Q: The target is an ADP-ribose-binding protein from Geovibrionaceae, possibly a single domain of it: MKFETANLIDFLGAFPVVITTNGTVKKDGKANLGRGNAKEVGGVCCWVAEKLGRLIVDSGNHVHYLGDNLISFPVEETWTSQADIRLVERSAYELKDLADHKGWDKVYMPLPGCGFGGLRPSDVISVLAHILDDRFIVLNKGTIPSVL

The starting minibinder is: QSPLEKIKEEHRIPKNMGIKEKNQAMLNMLGGLEEDGEMTVDELEALTDEEFEKLVKELQKEEDVDFKIDFEEPRKEMKKKIDRAKSNGYKFNQ

Folding the sequences together gives this model.
Amino acid sequence: MKFETANLIDFLGAFPVVITTNGTVKKDGKANLGRGNAKEVGGVCCWVAEKLGRLIVDSGNHVHYLGDNLISFPVEETWTSQADIRLVERSAYELKDLADHKGWDKVYMPLPGCGFGGLRPSDVISVLAHILDDRFIVLNKGTIPSVL
Amino acid sequence: QSPLEKIKEEHRIPKNMGIKEKNQAMLNMLGGLEEDGEMTVDELEALTDEEFEKLVKELQKEEDVDFKIDFEEPRKEMKKKIDRAKSNGYKFNQ
């Protein structure tokens, strides 16, 4: 996988873009996008919360292709959970398989589960590096750990 | 109970959240503000107790959550999370 300094939303419409998500579905059937990259994308693409909610109900808290080059990547079981490194690992395998199936040459993604999510960047990067190849570009807004 | 209703129930918000889950919900909401560039961690840490409580209450309304956060040491929990992330090499937006 590769690293770039850019804003994730700048790649919407041009490339596959990953948003980090959780498994909560609200009473109205919509996913809880929380705040951050998923909320930002959901503000531009108002259909995302409803689509993801249905996919979680139908198939569980997994990586889902949402349409229009958007991919959900769960990092938390619920919106009240801290990020889970085992879930990140499972999501990375599912993302790789989805990209293989879709034939994508380039996928843009955030660094999942770090910061307020509580995962150590070095642990997340190690997990992702064992699974994801150079098709996958992890974006930072100044979030790349100095130890890389 | 239909299979769909059973799956929805399994993915719903827990009925009785403990203090740890409530604190994590608060941290996830605050983290979203920092990730979106609406506030820096320096700005979050500089809030008065009154401003902090008002911000968290407003975020709870926006997230459409039906639980009260019992604000036991919530600023301390935010500072711990920020300090731990920095010590682990994470660099927050400026």

A: Every structure and binding effect described here is a computational prediction, not a measurement.

Q: What happens to predicted binding with Glu21→Asp in the binder?

A: It is roughly unchanged. Either acid, on the binder's second helix, only grazes target Thr80, so shortening it seems to matter little. Glu21 stays.

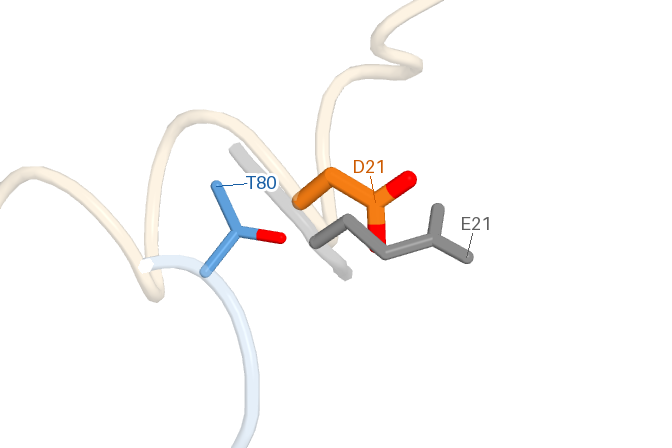
Glu21→Asp near target Thr80, with the old side chain gray, the new one orange and target residues blue. Each close-up shows one of several predicted models, with close polar atoms joined by dashes; only those that persist from model to model count as bonds in the text.

Q: Up, down, or flat: modelled binding after Tyr90→Phe?

A: Flat. The binder's loop tyrosine rests on target Cys114, Gly115, Pro121 and Thr143. Phenylalanine loses only Thr143, suggesting that the hydroxyl adds little to the ring's packing. Tyr90 stays.

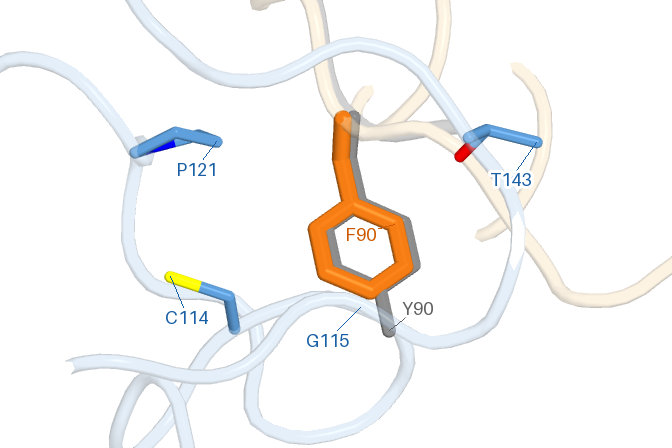
Tyr90→Phe with target Cys114, Gly115, Pro121 and Thr143.

Q: Might the Ala25→Lys variant be expected to bind more poorly?

A: Yes, far more poorly, with no reliable bound arrangement. The alanine, on the second helix, sits against target Trp79 and Thr80, where a long, charged side chain probably cannot fit. Ala25 stays.

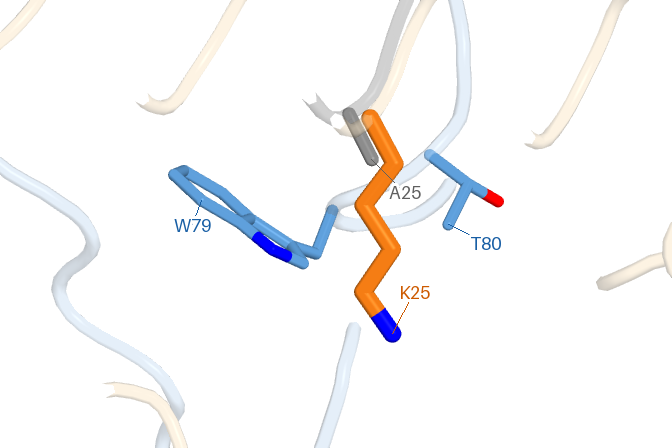
Ala25→Lys beside target Trp79 and Thr80.

Q: What does Leu4→Ile do to predicted binding?

A: Very little. Leucine on the first helix touches target Val57 and isoleucine makes no lasting contact, so that interaction looks dispensable. The starting design stands.

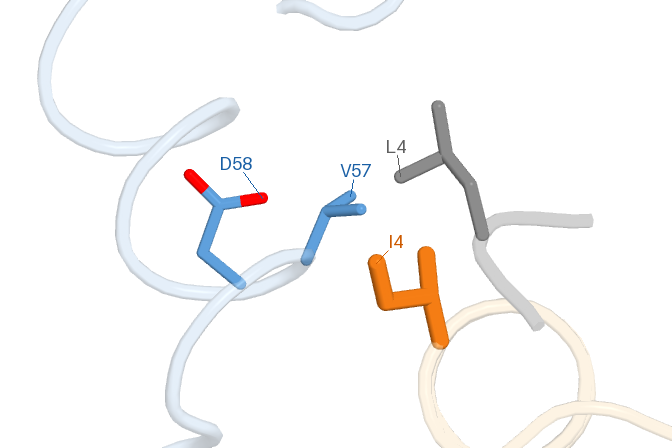
Leu4→Ile near target Val57 and Asp58.

Q: Is computed binding up, down, or flat after Ile19→Glu + Asp36→Thr + Glu63→Asp?

A: Up, making this the best design so far. Binder Asp36, on the second helix, hydrogen-bonds to target Gly36's backbone but lies near the like-charged target Glu40. Neutral threonine gives up that bond and packs against both. Binder position 63 trades contact with target Gly34 for a salt bridge to target Arg35, while position 19 stays off the interface. Relief of repulsion is plausible, but no substitution can be credited alone.

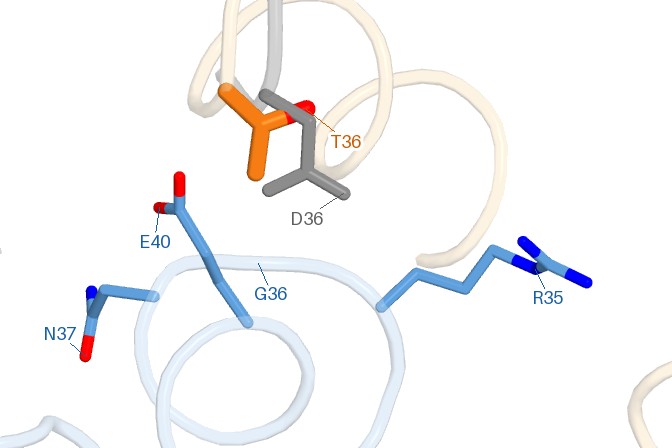
Asp36→Thr with target Arg35, Gly36, Asn37 and Glu40.

Q: Should we expect poorer binding from His11→Tyr + Met17→Leu + Lys86→Ile?

A: Yes, poorer binding is expected, so none is kept. Binder His11 packs against target Val25, which tyrosine only brushes. Loop residue Met17 lies on target Trp79 and Thr80, whereas leucine just reaches Thr80. Position 86 makes no steady contact. Looser packing may explain the drop.

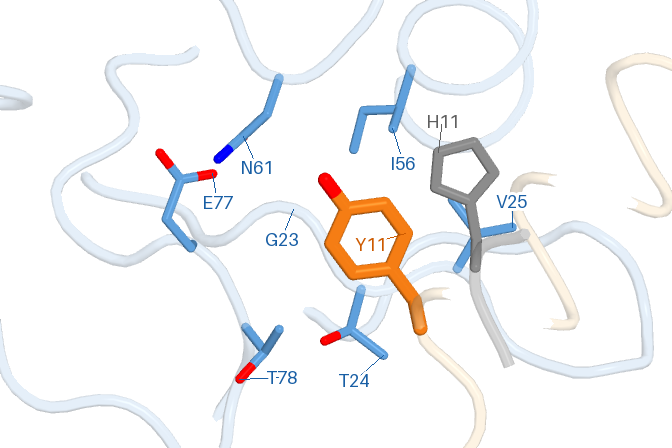
His11→Tyr near target Gly23, Thr24 and Val25.

Q: What happens in the model with Met78→Gln + Ala85→Lys + Asn93→Thr?

A: Predicted binding gets much weaker, no credible complex emerges, and all are dropped. On the binder's fifth helix, Met78 covers target Phe116 and Ala85 meets target Gly115; loop residue Asn93 touches target Lys141. A polar amide and a bulky charge probably suit that close, nonpolar packing badly, though their effects are not separated.

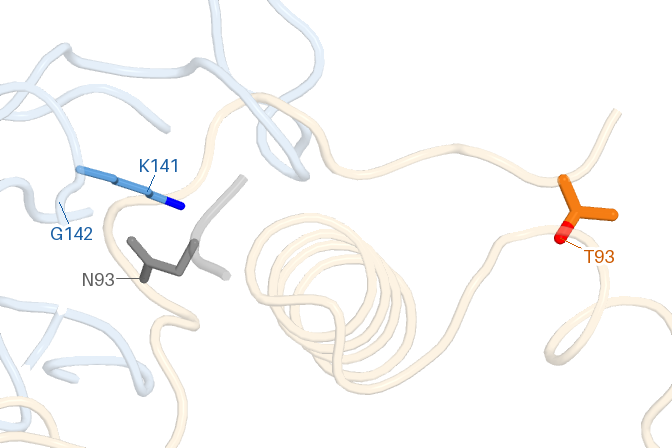
Asn93→Thr near target Lys141 and Gly142, with the variant overlaid on the earlier design's pose.

Q: Up, down, or flat in the prediction: Glu34→Tyr + Thr36→Asp + Pro74→Leu?

A: Sharply down, without a dependable pose, so these are discarded. Binder Glu34 lies against target Phe116, and Pro74 has no steady contact. Aspartate would restore the repulsion with target Glu40, but the starting design tolerates that, so crowding by tyrosine or a change to the fifth helix may contribute.

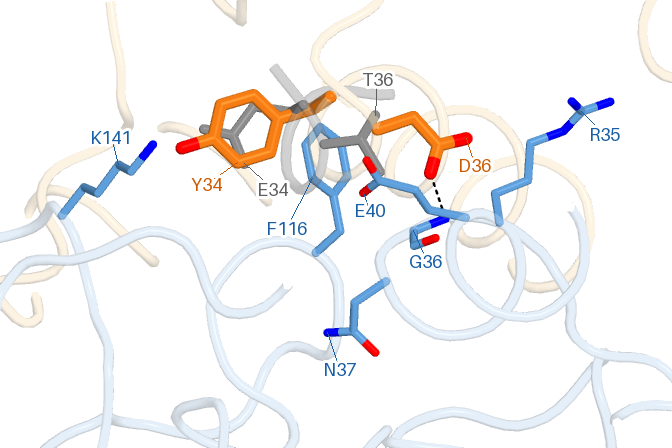
Thr36→Asp and Glu34→Tyr with target Gly36, Glu40 and Phe116.

Q: Might Glu21→Asp + Asn28→Gln + Val65→Ile be expected to weaken binding?

A: Yes, it should be weaker, and is not kept. Binder Asn28 hydrogen-bonds to the backbone of target Trp79 and Ser81. Glutamine preserves this and adds a bond to target Glu76, while Ile65 still meets Trp79 and Asp21 still grazes Thr80. However, binder Gln24, Ala25 and Glu34 lose contacts, so the longer side chains may displace the second helix.

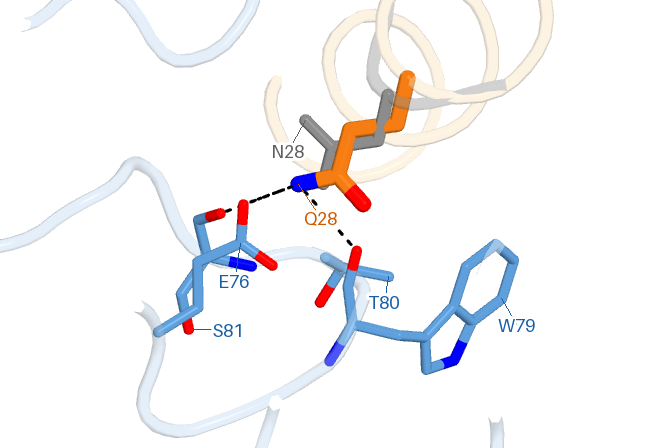
Asn28→Gln with target Glu76, Trp79, Thr80 and Ser81.

Q: What happens to predicted binding if we go with Leu4→Glu + Arg12→Gly + Gln60→Met?

A: It improves, and this becomes the best design so far. Binder positions 4 and 60 have no steady target contact before or after, and loop position 12 merely shifts from brushing target Val25 to brushing Thr24. The contacts do not explain the gain.

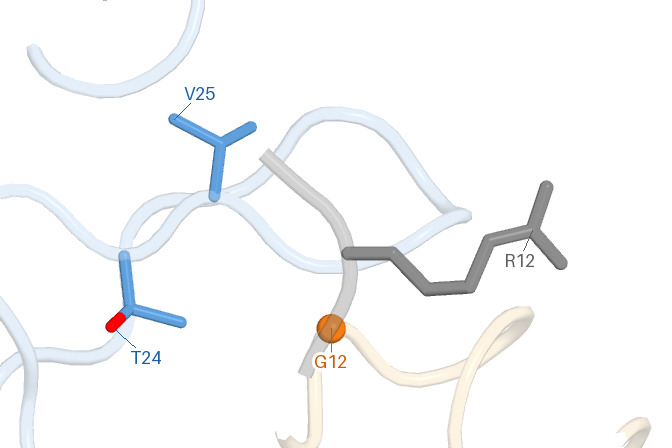
Arg12→Gly near target Thr24 and Val25.

Q: Up, down, or flat: computed binding after Phe92→Leu?

A: Far down, so Phe92 stays. Its ring, in the binder's terminal loop, lies against target Gly115 and Phe116, while leucine holds neither. Binder Ala85 also loses target Gly115, and binder Asn88 loses target Arg120. The broad aromatic surface seems to anchor this region in a way that a smaller hydrophobic group cannot.

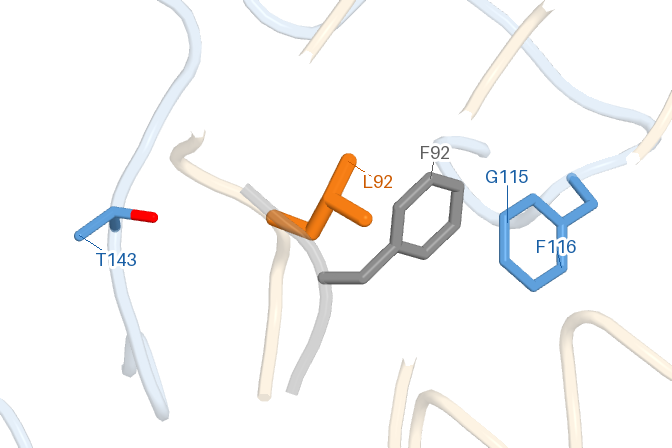
Phe92→Leu with target Gly115, Phe116 and Thr143.

Q: Might the Met29→Gln + Leu33→Asp + Lys91→Met variant bind more poorly in the model?

A: Yes, much more poorly, with no trustworthy placement, and it is set aside. Binder Met29 packs against target Arg35, Leu33 grazes it, and Lys91 touches target Thr143. Although aspartate could pair with arginine, stripping hydrophobic groups from the second helix may cost more in packing or folding.

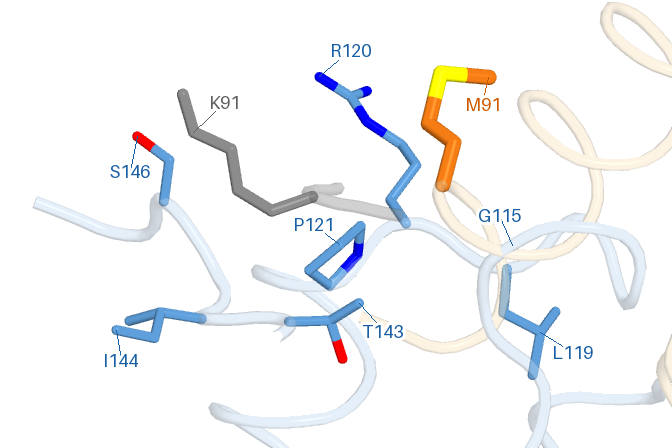
Lys91→Met near target Pro121 and Thr143, with the variant overlaid on the earlier design's pose.

Q: What becomes of predicted binding with Gly31→Leu + Glu35→Asn + Val65→Pro?

A: It weakens greatly, the pose becomes uncertain, and nothing carries forward. Binder Gly31 is close to target Phe116, Glu35 hydrogen-bonds to target Asn37, and Val65 rests on target Trp79. Added bulk, shorter reach or a stiffened loop could each be responsible.

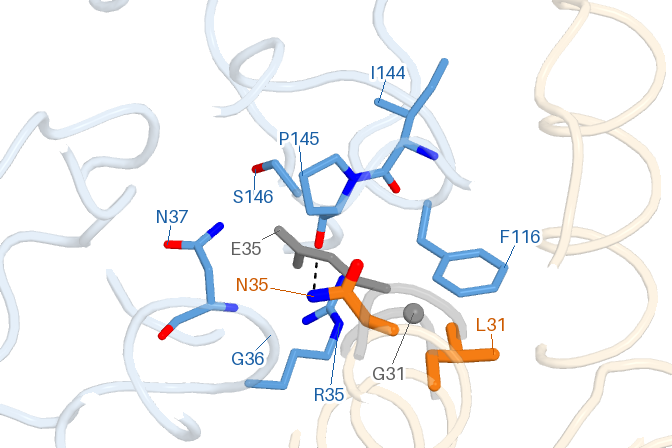
Glu35→Asn and Gly31→Leu with target Gly36, Asn37 and Phe116.

Q: Is modelled binding up, down, or flat after Asp63→Glu?

A: Up, so the original glutamate returns in the best design so far. Aspartate, on the fourth helix, forms salt bridges with target Arg35 and Lys39; glutamate only skims target Asn32, Gly34, Lys39 and Trp79. Meanwhile, binder Glu38 pairs with Arg35, binder Leu33 packs against it, and binder Glu35 bonds to target Asn37's backbone. Arg35 may be better served by these partners. The earlier gain that included Asp63 therefore probably came from its companion substitutions.

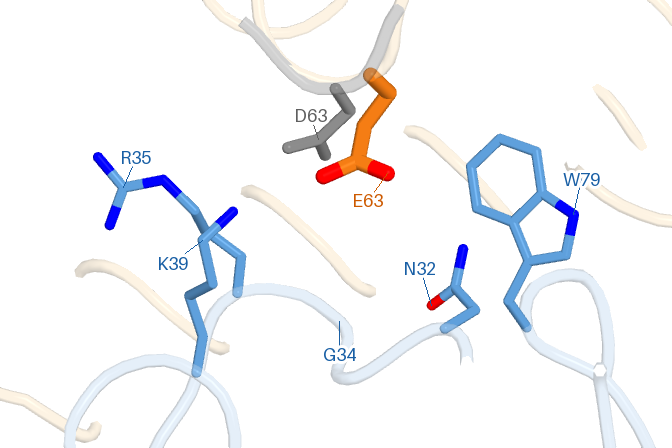
Asp63→Glu with target Asn32, Gly34, Arg35, Lys39 and Trp79.

Q: Would Asn28→Gln + Leu33→His + Val65→Ile be expected to bind more poorly?

A: Yes, far more poorly, with no convincing complex, so it is dropped. The substitutions at 28 and 65, both beside target Trp79, appeared earlier in a variant that retained its pose. That casts suspicion on losing Leu33's packing against target Arg35, though the backgrounds differ.

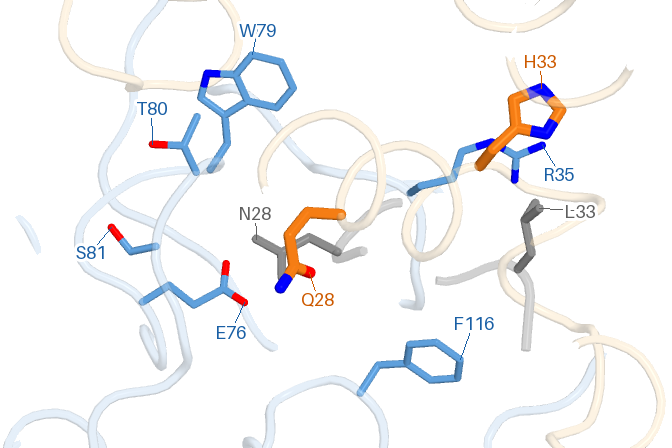
Asn28→Gln and Leu33→His with target Arg35, Trp79 and Ser81, the variant overlaid on the earlier design's pose.

Q: What happens to computed binding with Ala25→Pro + Leu33→Ser + Asn88→Gln?

A: It gets much weaker, no pose is well supported, and none is retained. Proline could distort the binder helix against target Trp79 and Thr80, serine removes leucine's bulk beside target Arg35, and glutamine lengthens the side chain touching target Arg120. The blame cannot be divided.

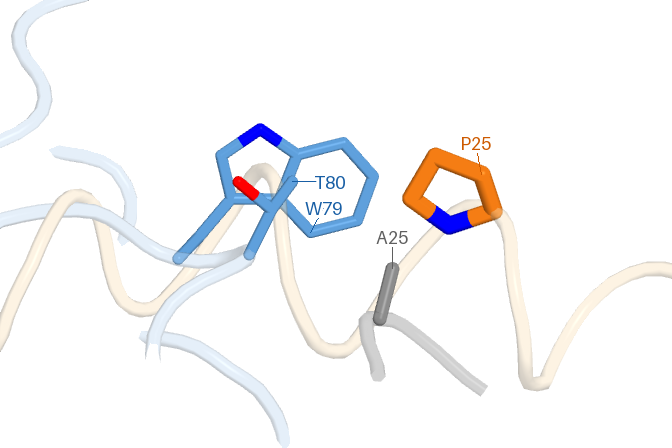
Ala25→Pro beside target Trp79 and Thr80, with the variant overlaid on the earlier design's pose.

Q: Up, down, or flat: predicted binding after Pro3→Ala + Met17→Leu + Leu27→Ile?

A: Up, and all join the best design so far. Binder position 3 remains off the interface, 17 still packs against target Thr80, and 27 still grazes target Phe116. Binder Leu59 and Lys81 actually lose contacts, so the interface offers no clear explanation. Leu17 also featured in a weaker variant, so its own effect is unresolved.

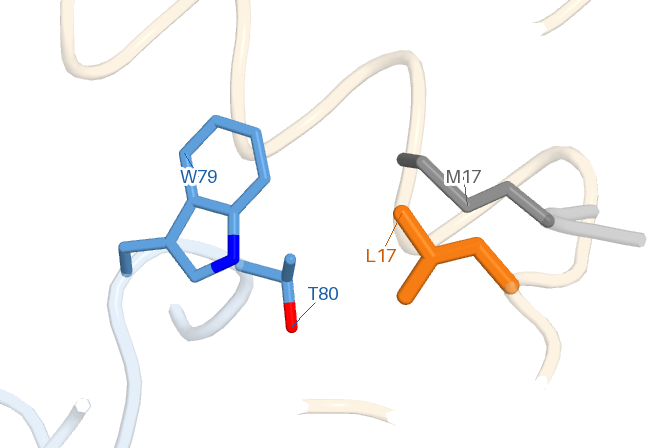
Met17→Leu near target Trp79 and Thr80.

Q: Might Lys8→Tyr + His11→Val + Thr36→His be expected to weaken binding?

A: Yes, greatly, so they are not kept. Binder His36 adds hydrogen bonds to the backbone of target Gly36 and Asn37, but binder Glu35 loses its packing on Asn37 and binder Glu63 leaves target Trp79. Tyr8 only brushes the target around Lys27, and Val11 loses histidine's light contact with target Val25. The larger residue at 36 may disturb its neighbours, but it is not isolated.

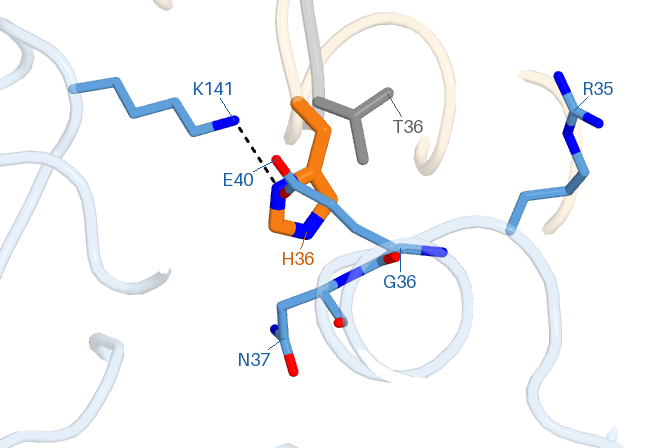
Thr36→His with target Arg35, Gly36, Asn37 and Glu40.

Q: Which design is best overall?

A: The one carrying Pro3→Ala + Leu4→Glu + Arg12→Gly + Met17→Leu + Ile19→Glu + Leu27→Ile + Asp36→Thr + Gln60→Met. It has a confidently modelled interface and is predicted to bind far better than the start: QSAEEKIKEEHGIPKNLGEKEKNQAMINMLGGLEETGEMTVDELEALTDEEFEKLVKELMKEEDVDFKIDFEEPRKEMKKKIDRAKSNGYKFNQ

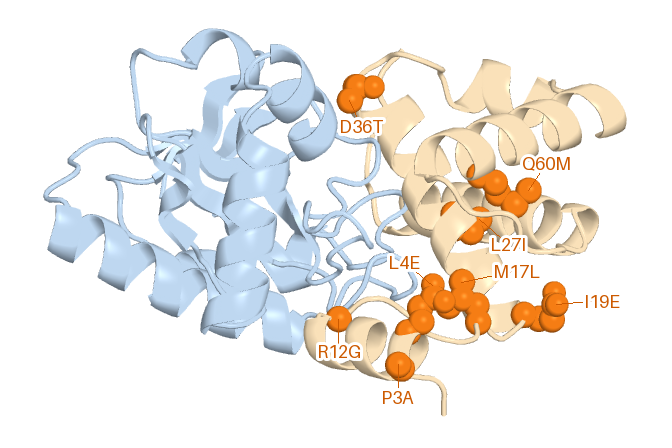
The final complex, with the target pale blue, the binder pale orange and side chains differing from the start as orange spheres.

Q: What does this target want from a binder?

A: The predictions favor close, nonpolar packing around target Gly115 and Phe116: aromatic Phe92, either tyrosine or phenylalanine at 90, and probably hydrophobic Met78 and Ile82 with a small Ala85. Against target Trp79 to Ser81, they favor small Ala25, supported by Asn28's backbone hydrogen bonds and Val65's packing.

Around target Arg35, they favor binder Leu33, the acids Glu38 and Glu62, and glutamate over aspartate at 63. Binder Glu35 bonds to target Asn37, and a compact, neutral residue at 36 appears to suit target Glu40.

The clearest things to avoid are lysine at 25 and leucine at 92. Polar replacements for Leu33 also fare badly, though always alongside other substitutions. An added hydrogen bond or salt bridge does not ensure better predicted binding when neighbouring contacts are lost.